The target is a heavy-metal-associated domain-containing protein from Phycisphaerae, or possibly one domain of it. Its site consists mostly of strands and neighboring loops, and the binder is a nanobody with three binding loops, CDR1 to CDR3.

Target sequence: MSTDVSKDQLVLIAIQGMHCHKCEIAITKALSAIPGVFEVEVDFNSGQASVLFDASRVQVSHLVAAVNDTGYQTTGFTQREAV

Starting nanobody: DVQLVESGGGLVQAGGSLRLSCAASGFTISSNLMYWGRQAPGKGREWVSGIFPKGGRAYYASSVKGRFTISRDNAKNTLYLQMNNLKPEDTALYYCATEIKDLSLGGHLIEYWGQGTQVTVSS

Folding the sequences together gives this model.
Amino acid sequence: MSTDVSKDQLVLIAIQGMHCHKCEIAITKALSAIPGVFEVEVDFNSGQASVLFDASRVQVSHLVAAVNDTGYQTTGFTQREAV
Amino acid sequence: DVQLVESGGGLVQAGGSLRLSCAASGFTISSNLMYWGRQAPGKGREWVSGIFPKGGRAYYASSVKGRFTISRDNAKNTLYLQMNNLKPEDTALYYCATEIKDLSLGGHLIEYWGQGTQVTVSS
């Protein structure tokens, strides 16, 4: 179908210091602004960001840096292939 | 204590359907990425489907897309997998899973899995 090999991946990023919806909004905006990111959900109750992205255009290190640049510490991530 | 209990597996003919359930306790599924995985005999674990916590956006491995539907009932804290048009290659132990940020040192993610429910598809 596509001429590219599918690189869609899902990453779950652990984030410290989120305590409200404003934190979620700031991180969501930072991640969503990255070309190649398709979907972002951030939840302060679980301290996690779920990101669907095109791994041929974006690396997890770029996503982690974007979260850190908002002022929140990341403490790990797990990554999976997605459709 | 975090606990995941799967049910609904069984023996079914190719082309048939099953609905799996995963009862979660010790955490709220509405705040966590939830997913189904499976392990076929002699193979490693394979990611099958996941569902985002807030918007409920569902994701599927290419091998099951169009045949499987993940869903959840937040009021019952229960995750589901509707499996249609089953094929013999879908035979596996199916388990639900999540990753939870550990409040202990480091704040790292800890993966929790259920015991699994067996699905066997005969040709």
């Amino acid at each position: 179908m596509s001429t590219d090999v599918s690189k869609d991946q899902l990453v779950l990023i652990a984030i410290q210091g989120m305590h409200c919806h404003k934190c979620e909004i700031a991180i969501t905006k930072a991640l969503s602004a990255i070309p190649g990111v398709f979907e972002v959900e951030v939840d302060f109750n679980s301290g996690q960001a779920s990101v669907l992205f095109d791994a041929s255009r974006v690396q997890v290190s770029h996503l982690v840096a974007a979260v850190n640049d908002t002022g929140y510490q990341t403490t790990g991530f797990t990554q999976r292939e997605a459709v | 204590d975090v606990q995941l209990v799967e049910s609904g597996g069984g023996l079914v003919q190719a082309g048939g359907s099953l609905r799996l359930s995963c009862a979660a306790s010790g955490f709220t599924i509405s705040s966590n990425l939830m997913y189904w995985g499976r392990q076929a005999p002699g193979k490693g674990r394979e990611w099958v489907s996941g569902i985002f916590p807030k918007g409920g956006r569902a994701y599927y491995a290419s091998s099951v897309k169009g045949r499987f539907t993940i869903s959840r009932d937040n009021a019952k804290n229960t995750l589901y997998l509707q499996m249609n048009n089953l094929k013999p290659e879908d035979t596996a132990l199916y388990y639900c899973a999540t990753e939870i940020k550990d409040l202990s040192l480091g704040g790292h993610l800890i993966e929790y899995w259920g015991q699994g429910t067996q699905v066997t598809v005969s040709s």

Numbering runs sequentially along each chain, without an antibody scheme. The target's site includes hydrophobic L10, L12 and A14, acidic E24, E39, E41 and D43, and polar S46, Q48 and T75. Every structure and binding outcome here is a computed prediction, and none comes from an assay. Each variant makes substitutions in the current lead, the best nanobody so far.

What happens when CDR1 takes S31H and N32H?

The variant scores above the starting design and becomes the current lead. Binder H31 keeps the backbone hydrogen bond to target S46, adds a hydrogen bond to D43 and rests against D43 and N45. Binder H32 meets target S46 more fully than asparagine does. Either ring could account for the gain.

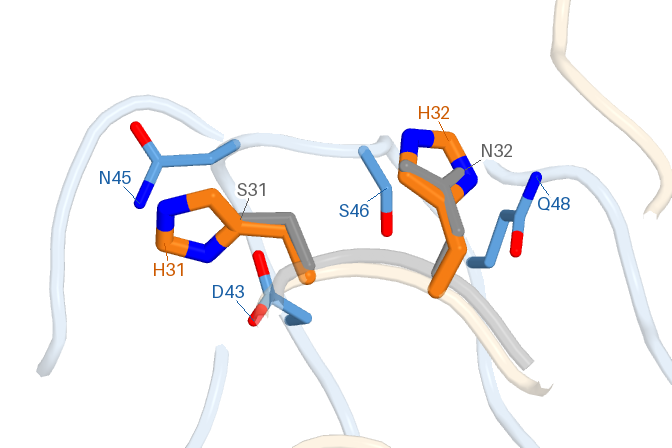
S31H and N32H beside target D43, N45, S46 and Q48, with old side chains gray, new ones orange and target residues blue. Only one of the repeated predictions is pictured each time, with dashes for its possible hydrogen bonds; some don't hold up in repeat predictions, and the text doesn't count them.

What does Y59M do in CDR2?

Predicted binding is much stronger, and the substitution is kept. Tyrosine touches target L52, whereas methionine reaches L10, L52 and A82. A flexible, nonpolar side chain probably fits this hydrophobic patch better. Binder K54 also gains a salt bridge to target D43.

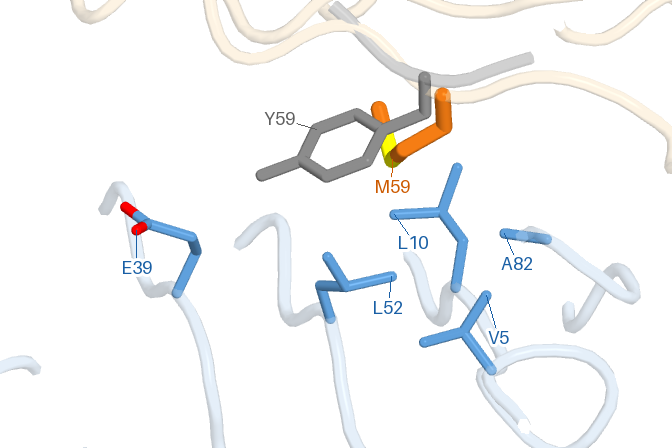
Y59M with target L10, L52 and A82.

How do H32Y, G55S, I110V and E111L fare together?

They are superior by the score, and all four carry forward. Binder Y32 contacts target Q48 as well as S46, and binder S55 adds a second hydrogen bond to target E41. Binder position 110 has no stable contact either way, while 111 gives up a salt bridge to target R80. The added contacts may outweigh the losses, but no substitution can be credited alone.

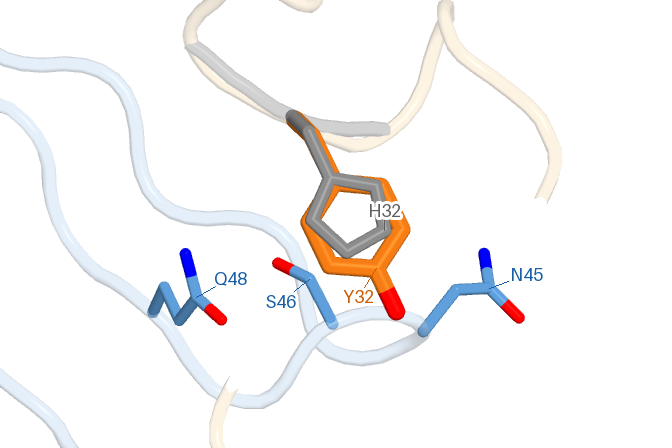
H32Y near target N45, S46 and Q48.

What comes of combining Y32L, L33A, F52E and K101H?

The variant scores far below the current lead, and the model cannot place it reliably. In the lead, binder F52 lies against target L10, E39, E41 and S50, so glutamate there would plausibly be repelled by the two acids. The other three substitutions also replace interface residues and may share the blame.

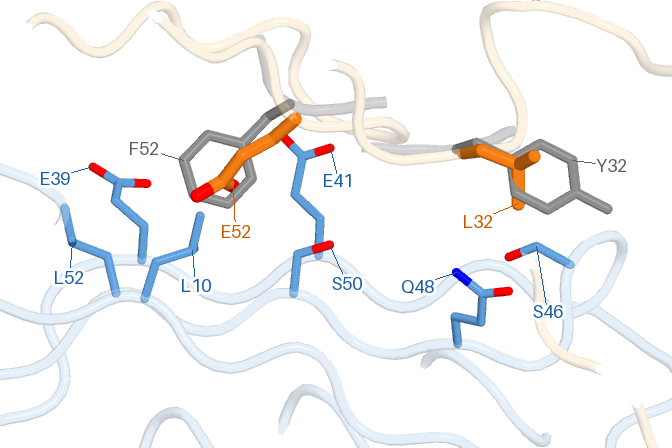
F52E and Y32L, laid onto the earlier design's pose, near target L10, E39, E41, S46 and Q48.

What about two tryptophans, M59W and E99W?

By the model, this variant is less likely to bind, so the lead stands. Binder W59 touches target L10, as methionine does. Binder W99 retains contact with target L12, Q48 and T78 but loses glutamate's hydrogen bond to T78 and salt bridge to R80. This pair alone cannot separate lost polar bonds from added bulk.

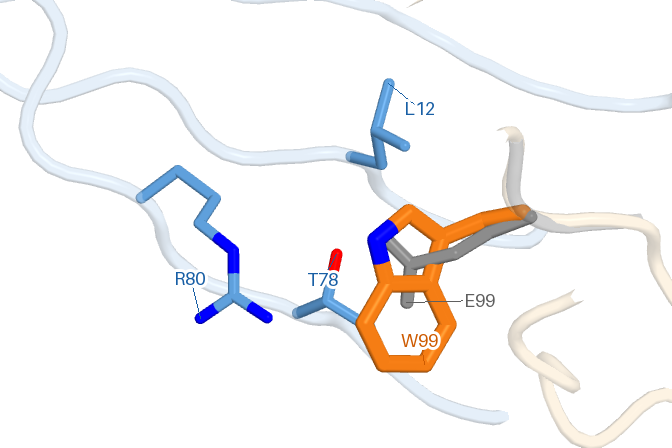
E99W beside target L12, T78 and R80.

How does CDR3 respond to K101P?

Predicted binding weakens, and lysine stays. It lies against target A14 and hydrogen-bonds to I15 and Q48, whereas proline only leans on Q48. Proline lacks both lysine's reach and a backbone NH, and it may also constrain the loop.

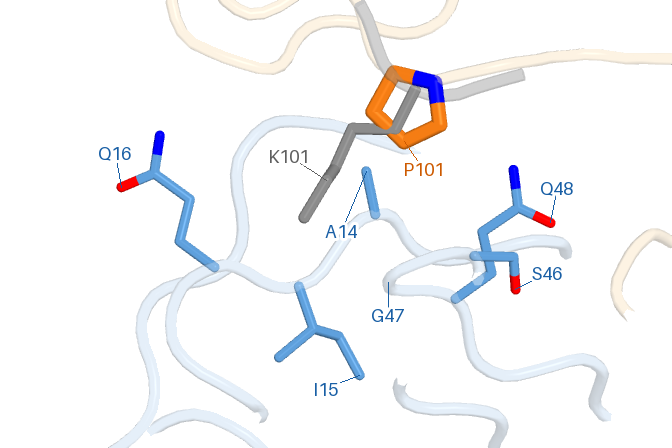
K101P among target A14, I15, Q16 and Q48.

What if E99W is paired with H108Q?

This pair scores above the current lead and replaces it. Tryptophan again sits against target L12 and T78 without the R80 salt bridge, while binder position 108 loses its hydrogen bond to the backbone of target T75. These contacts do not explain the gain. The contrast with the double tryptophan suggests that M59W is harmful, H108Q is helpful, or both.

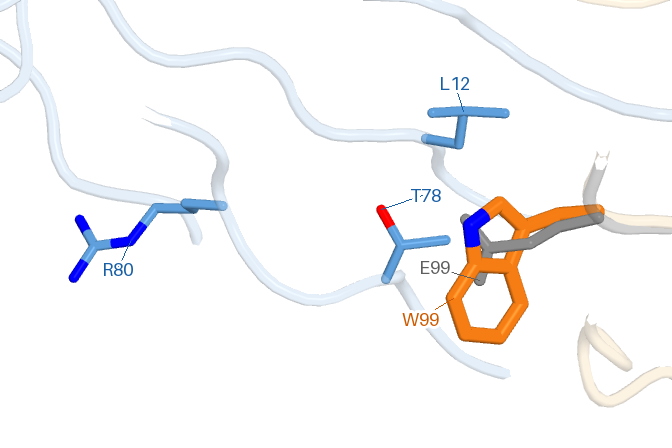
E99W with target L12, T78 and R80.

Where do Y32S and G107L leave the design?

It is far inferior by the score and has no dependable modelled pose. In the lead, binder Y32 covers target S46, and binder G107 makes a backbone hydrogen bond to target T75. Losing the ring, losing glycine's backbone freedom, or both could be responsible.

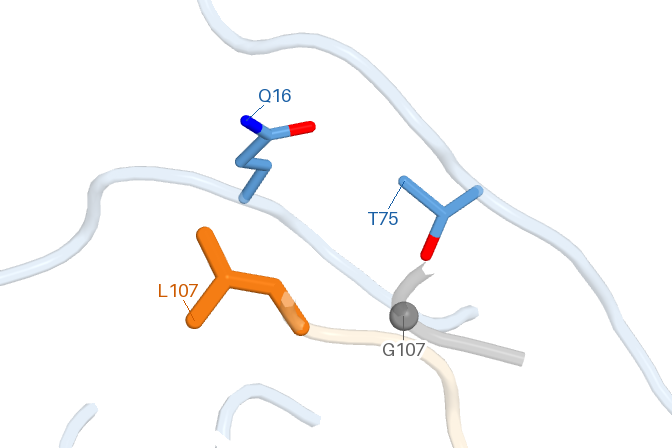
G107L near target Q16 and T75.

What is the effect of L33R alone?

It scores below the current lead. Leucine nestles against target L10 and L12; arginine keeps L12 and hydrogen-bonds to the V11 backbone but loses L10. The new bond apparently does not repay the cost of putting a charge on a hydrophobic patch.

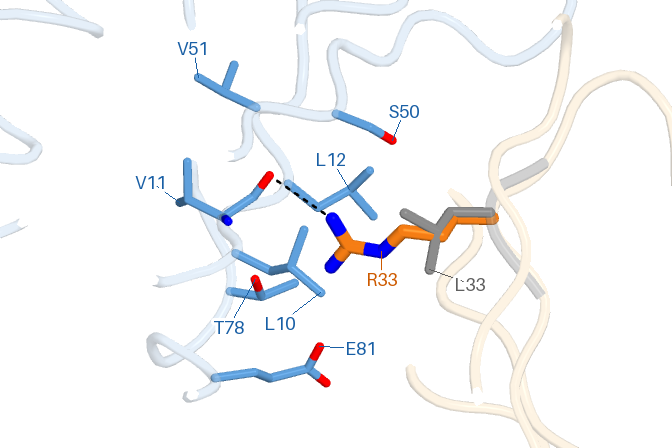
L33R beside target L10, V11 and L12.

How does the set S55G, K101D, G106N and G107Q compare?

Its predicted binding is weaker. Binder G55 loses one hydrogen bond to target E41, and binder D101 only grazes the surface that lysine engages. Neither binder N106 nor Q107 holds a stable contact, so the bond to target T75 disappears. Binder K54 also loses its salt bridge to target E24, leaving several possible causes.

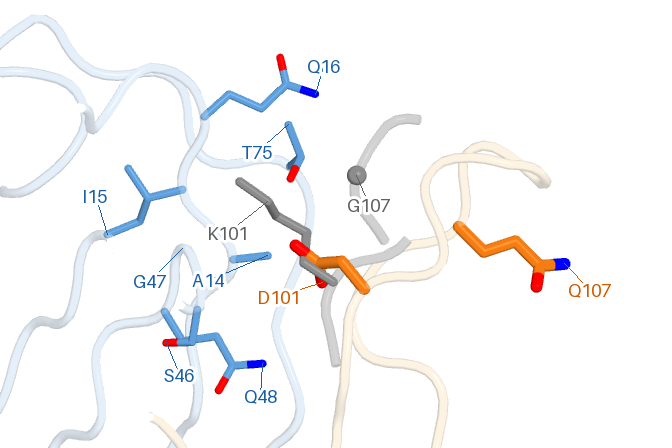
K101D and G107Q with target A14, I15, Q16 and T75.

What follows from I100S with G107Y?

The model finds this variant much less likely to bind. Binder position 100 only brushes target Q48 before and after, while binder Y107 loses the bond to target T75 and gains nothing lasting. Binder K101 and L109 shed contacts too, which suggests a wider disturbance of CDR3.

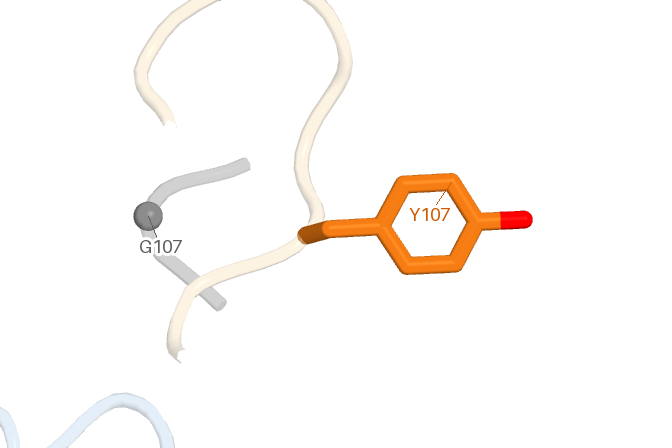
G107Y, with the old binder laid onto the new pose.

And the aromatic pair M59F and K101Y?

It scores far below the current lead. Binder F59 still touches target L10. Binder Y101 keeps target A14 and trades I15 and Q16 for G47, Q48 and a hydrogen bond to T75. The contacts offer no clear reason for so large a drop, though ring bulk or the lost positive charge may matter.

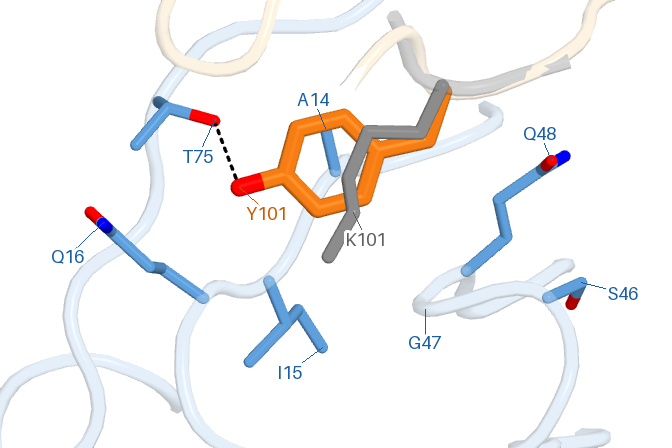
K101Y among target A14, G47, Q48 and T75.

What do P53N and L103R bring?

Predicted binding is about the same, and neither is adopted. Binder N53 replaces proline's packing against target E41 with hydrogen bonds to E41 and D43, while binder K54 loses its salt bridge to that aspartate, perhaps an even trade. Binder position 103 goes from grazing target Q16 to no stable contact.

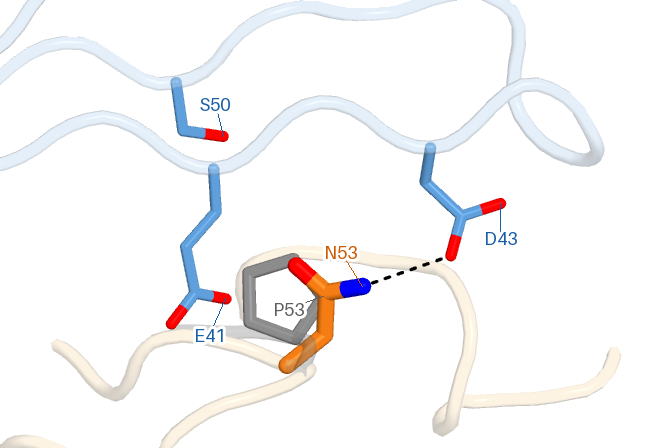
P53N near target E41, D43 and S50.

How does H31L fare alongside L109P?

Predicted binding is much weaker, and the variant's placement is uncertain. In the lead, binder L109 sits among target L12, A14, Q48, F77 and T78, a broad contact that proline is unlikely to reproduce. H31L also removes the side chain that hydrogen-bonds to target D43, so both may contribute.

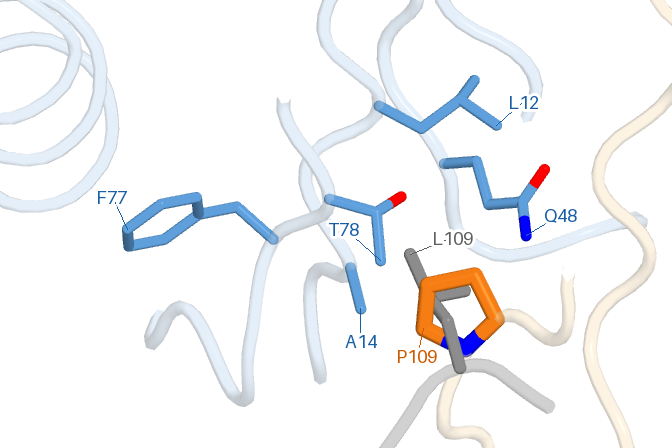
L109P with target L12, A14, Q48, F77 and T78.

What happens with H31A and G107Q?

The pair is far inferior by the score. Binder A31 keeps the backbone bond to target S46 but loses D43 and N45. Binder Q107 here preserves the bond to target T75 and adds packing against Q16 and T75. The missing histidine is a plausible cause, although replacing glycine may carry its own cost.

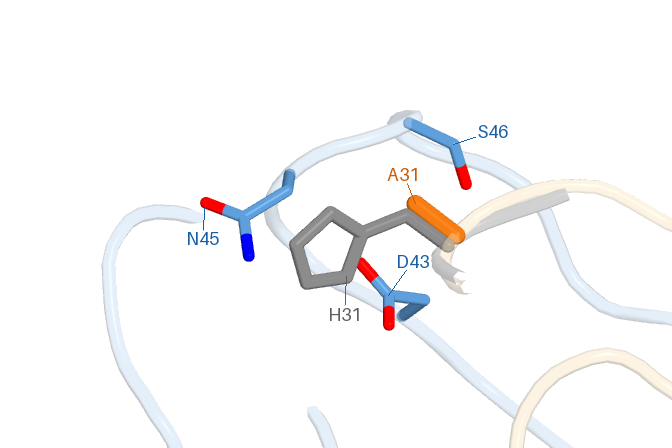
H31A beside target D43, N45 and S46.

What does K101R do?

It scores roughly level with the current lead, which keeps lysine. Arginine holds on to target A14 and adds G47, giving up Q16 and the hydrogen bond to the I15 backbone. A long, positive side chain may therefore matter more than those particular contacts.

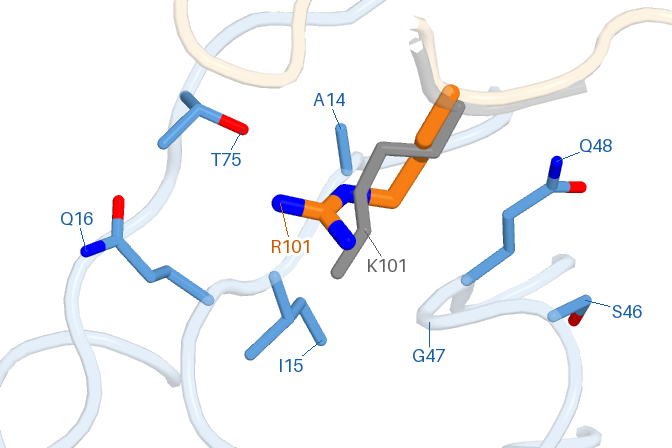
K101R among target A14, I15, Q16 and G47.

How does CDR2 respond to K54H and S55K?

The variant is less likely to bind, by the model. Binder H54 touches target E41 and hydrogen-bonds to D43 but lacks lysine's salt bridges to E24 and D43. Binder K55 rests against target E41 without serine's hydrogen bonds. Moving the charge one position along does not seem to replace the original pairings.

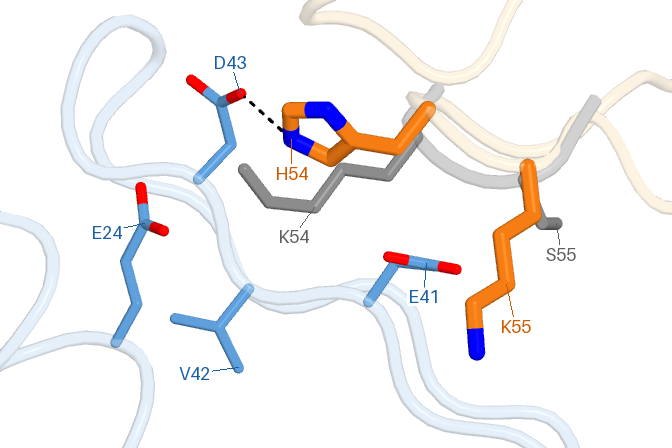
K54H and S55K near target E24, E41, V42 and D43.

What comes of R57H with L103Q?

Predicted binding is essentially unchanged, and the lead stays. Binder H57 still lies against target E39, with a hydrogen bond in place of the salt bridge, and binder Q103 gains a hydrogen bond to target Q16. The effects may be small, or they may cancel.

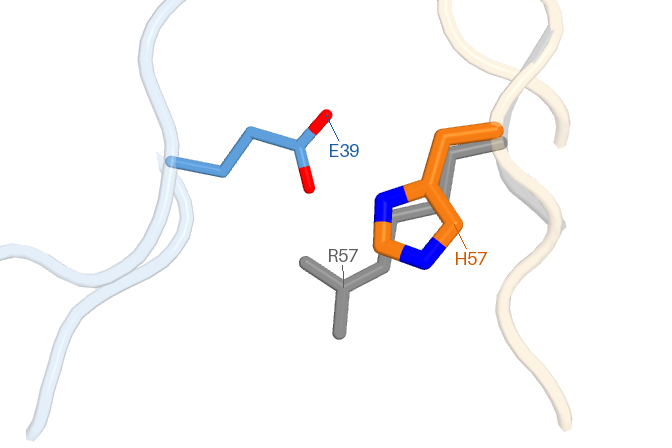
R57H beside target E39.

Where do W99L and G107N place the design?

They put it far below the current lead in score. Binder L99 keeps tryptophan's contacts with target L12, Q48 and T78, and binder N107 keeps the bond to target T75 while adding packing there and on Q16. The contacts leave the drop unexplained; a smaller buried surface or a strained loop are possibilities.

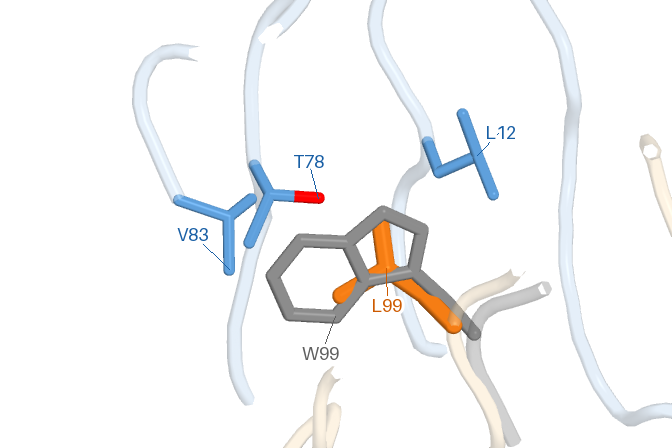
W99L with target L12, T78 and V83.

Which design comes out on top?

The best is the lead formed by adding E99W and H108Q, and its predicted binding is much stronger than the starting design's. Altogether it carries S31H, N32Y, G55S, Y59M, E99W, H108Q, I110V and E111L, and its interface is modelled with confidence.

Final sequence: DVQLVESGGGLVQAGGSLRLSCAASGFTISHYLMYWGRQAPGKGREWVSGIFPKSGRAMYASSVKGRFTISRDNAKNTLYLQMNNLKPEDTALYYCATWIKDLSLGGQLVLYWGQGTQVTVSS

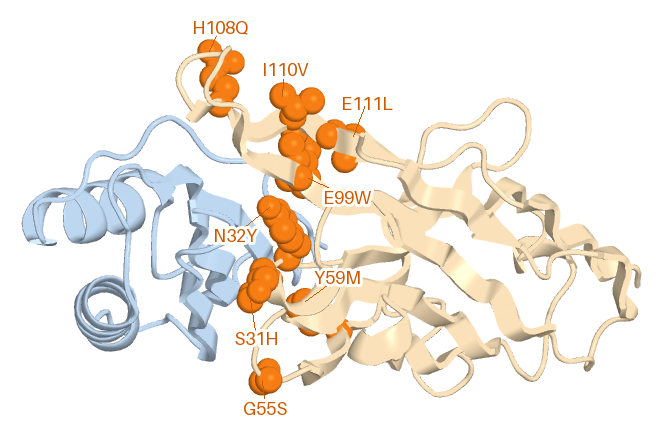
The whole final complex, with the target pale blue, the binder pale orange and side chains that differ from the start as orange spheres.

What does this target want from a binder?

Against the target's hydrophobic strands, the predictions favor nonpolar side chains: binder L33, M59, W99 and L109. Single substitutions support methionine over tyrosine at 59 and leucine over arginine at 33. Around the target's acidic patch, they favor hydrogen-bond donors and positive charges, namely binder H31, K54, S55 and arginine or perhaps histidine at 57, with binder Y32 and F52 supplying aromatic packing nearby. Binder position 101 does best with lysine or arginine.

The predictions disfavor a charge at binder position 33 and proline at 101. Less certainly, since the substitutions come in groups, they disfavor aromatic rings at 59, acids at 52 or 101, loss of histidine at 31 and proline at 109. They also favor keeping binder G107 beside target T75: every variant that replaces it scores lower, although none changes it alone.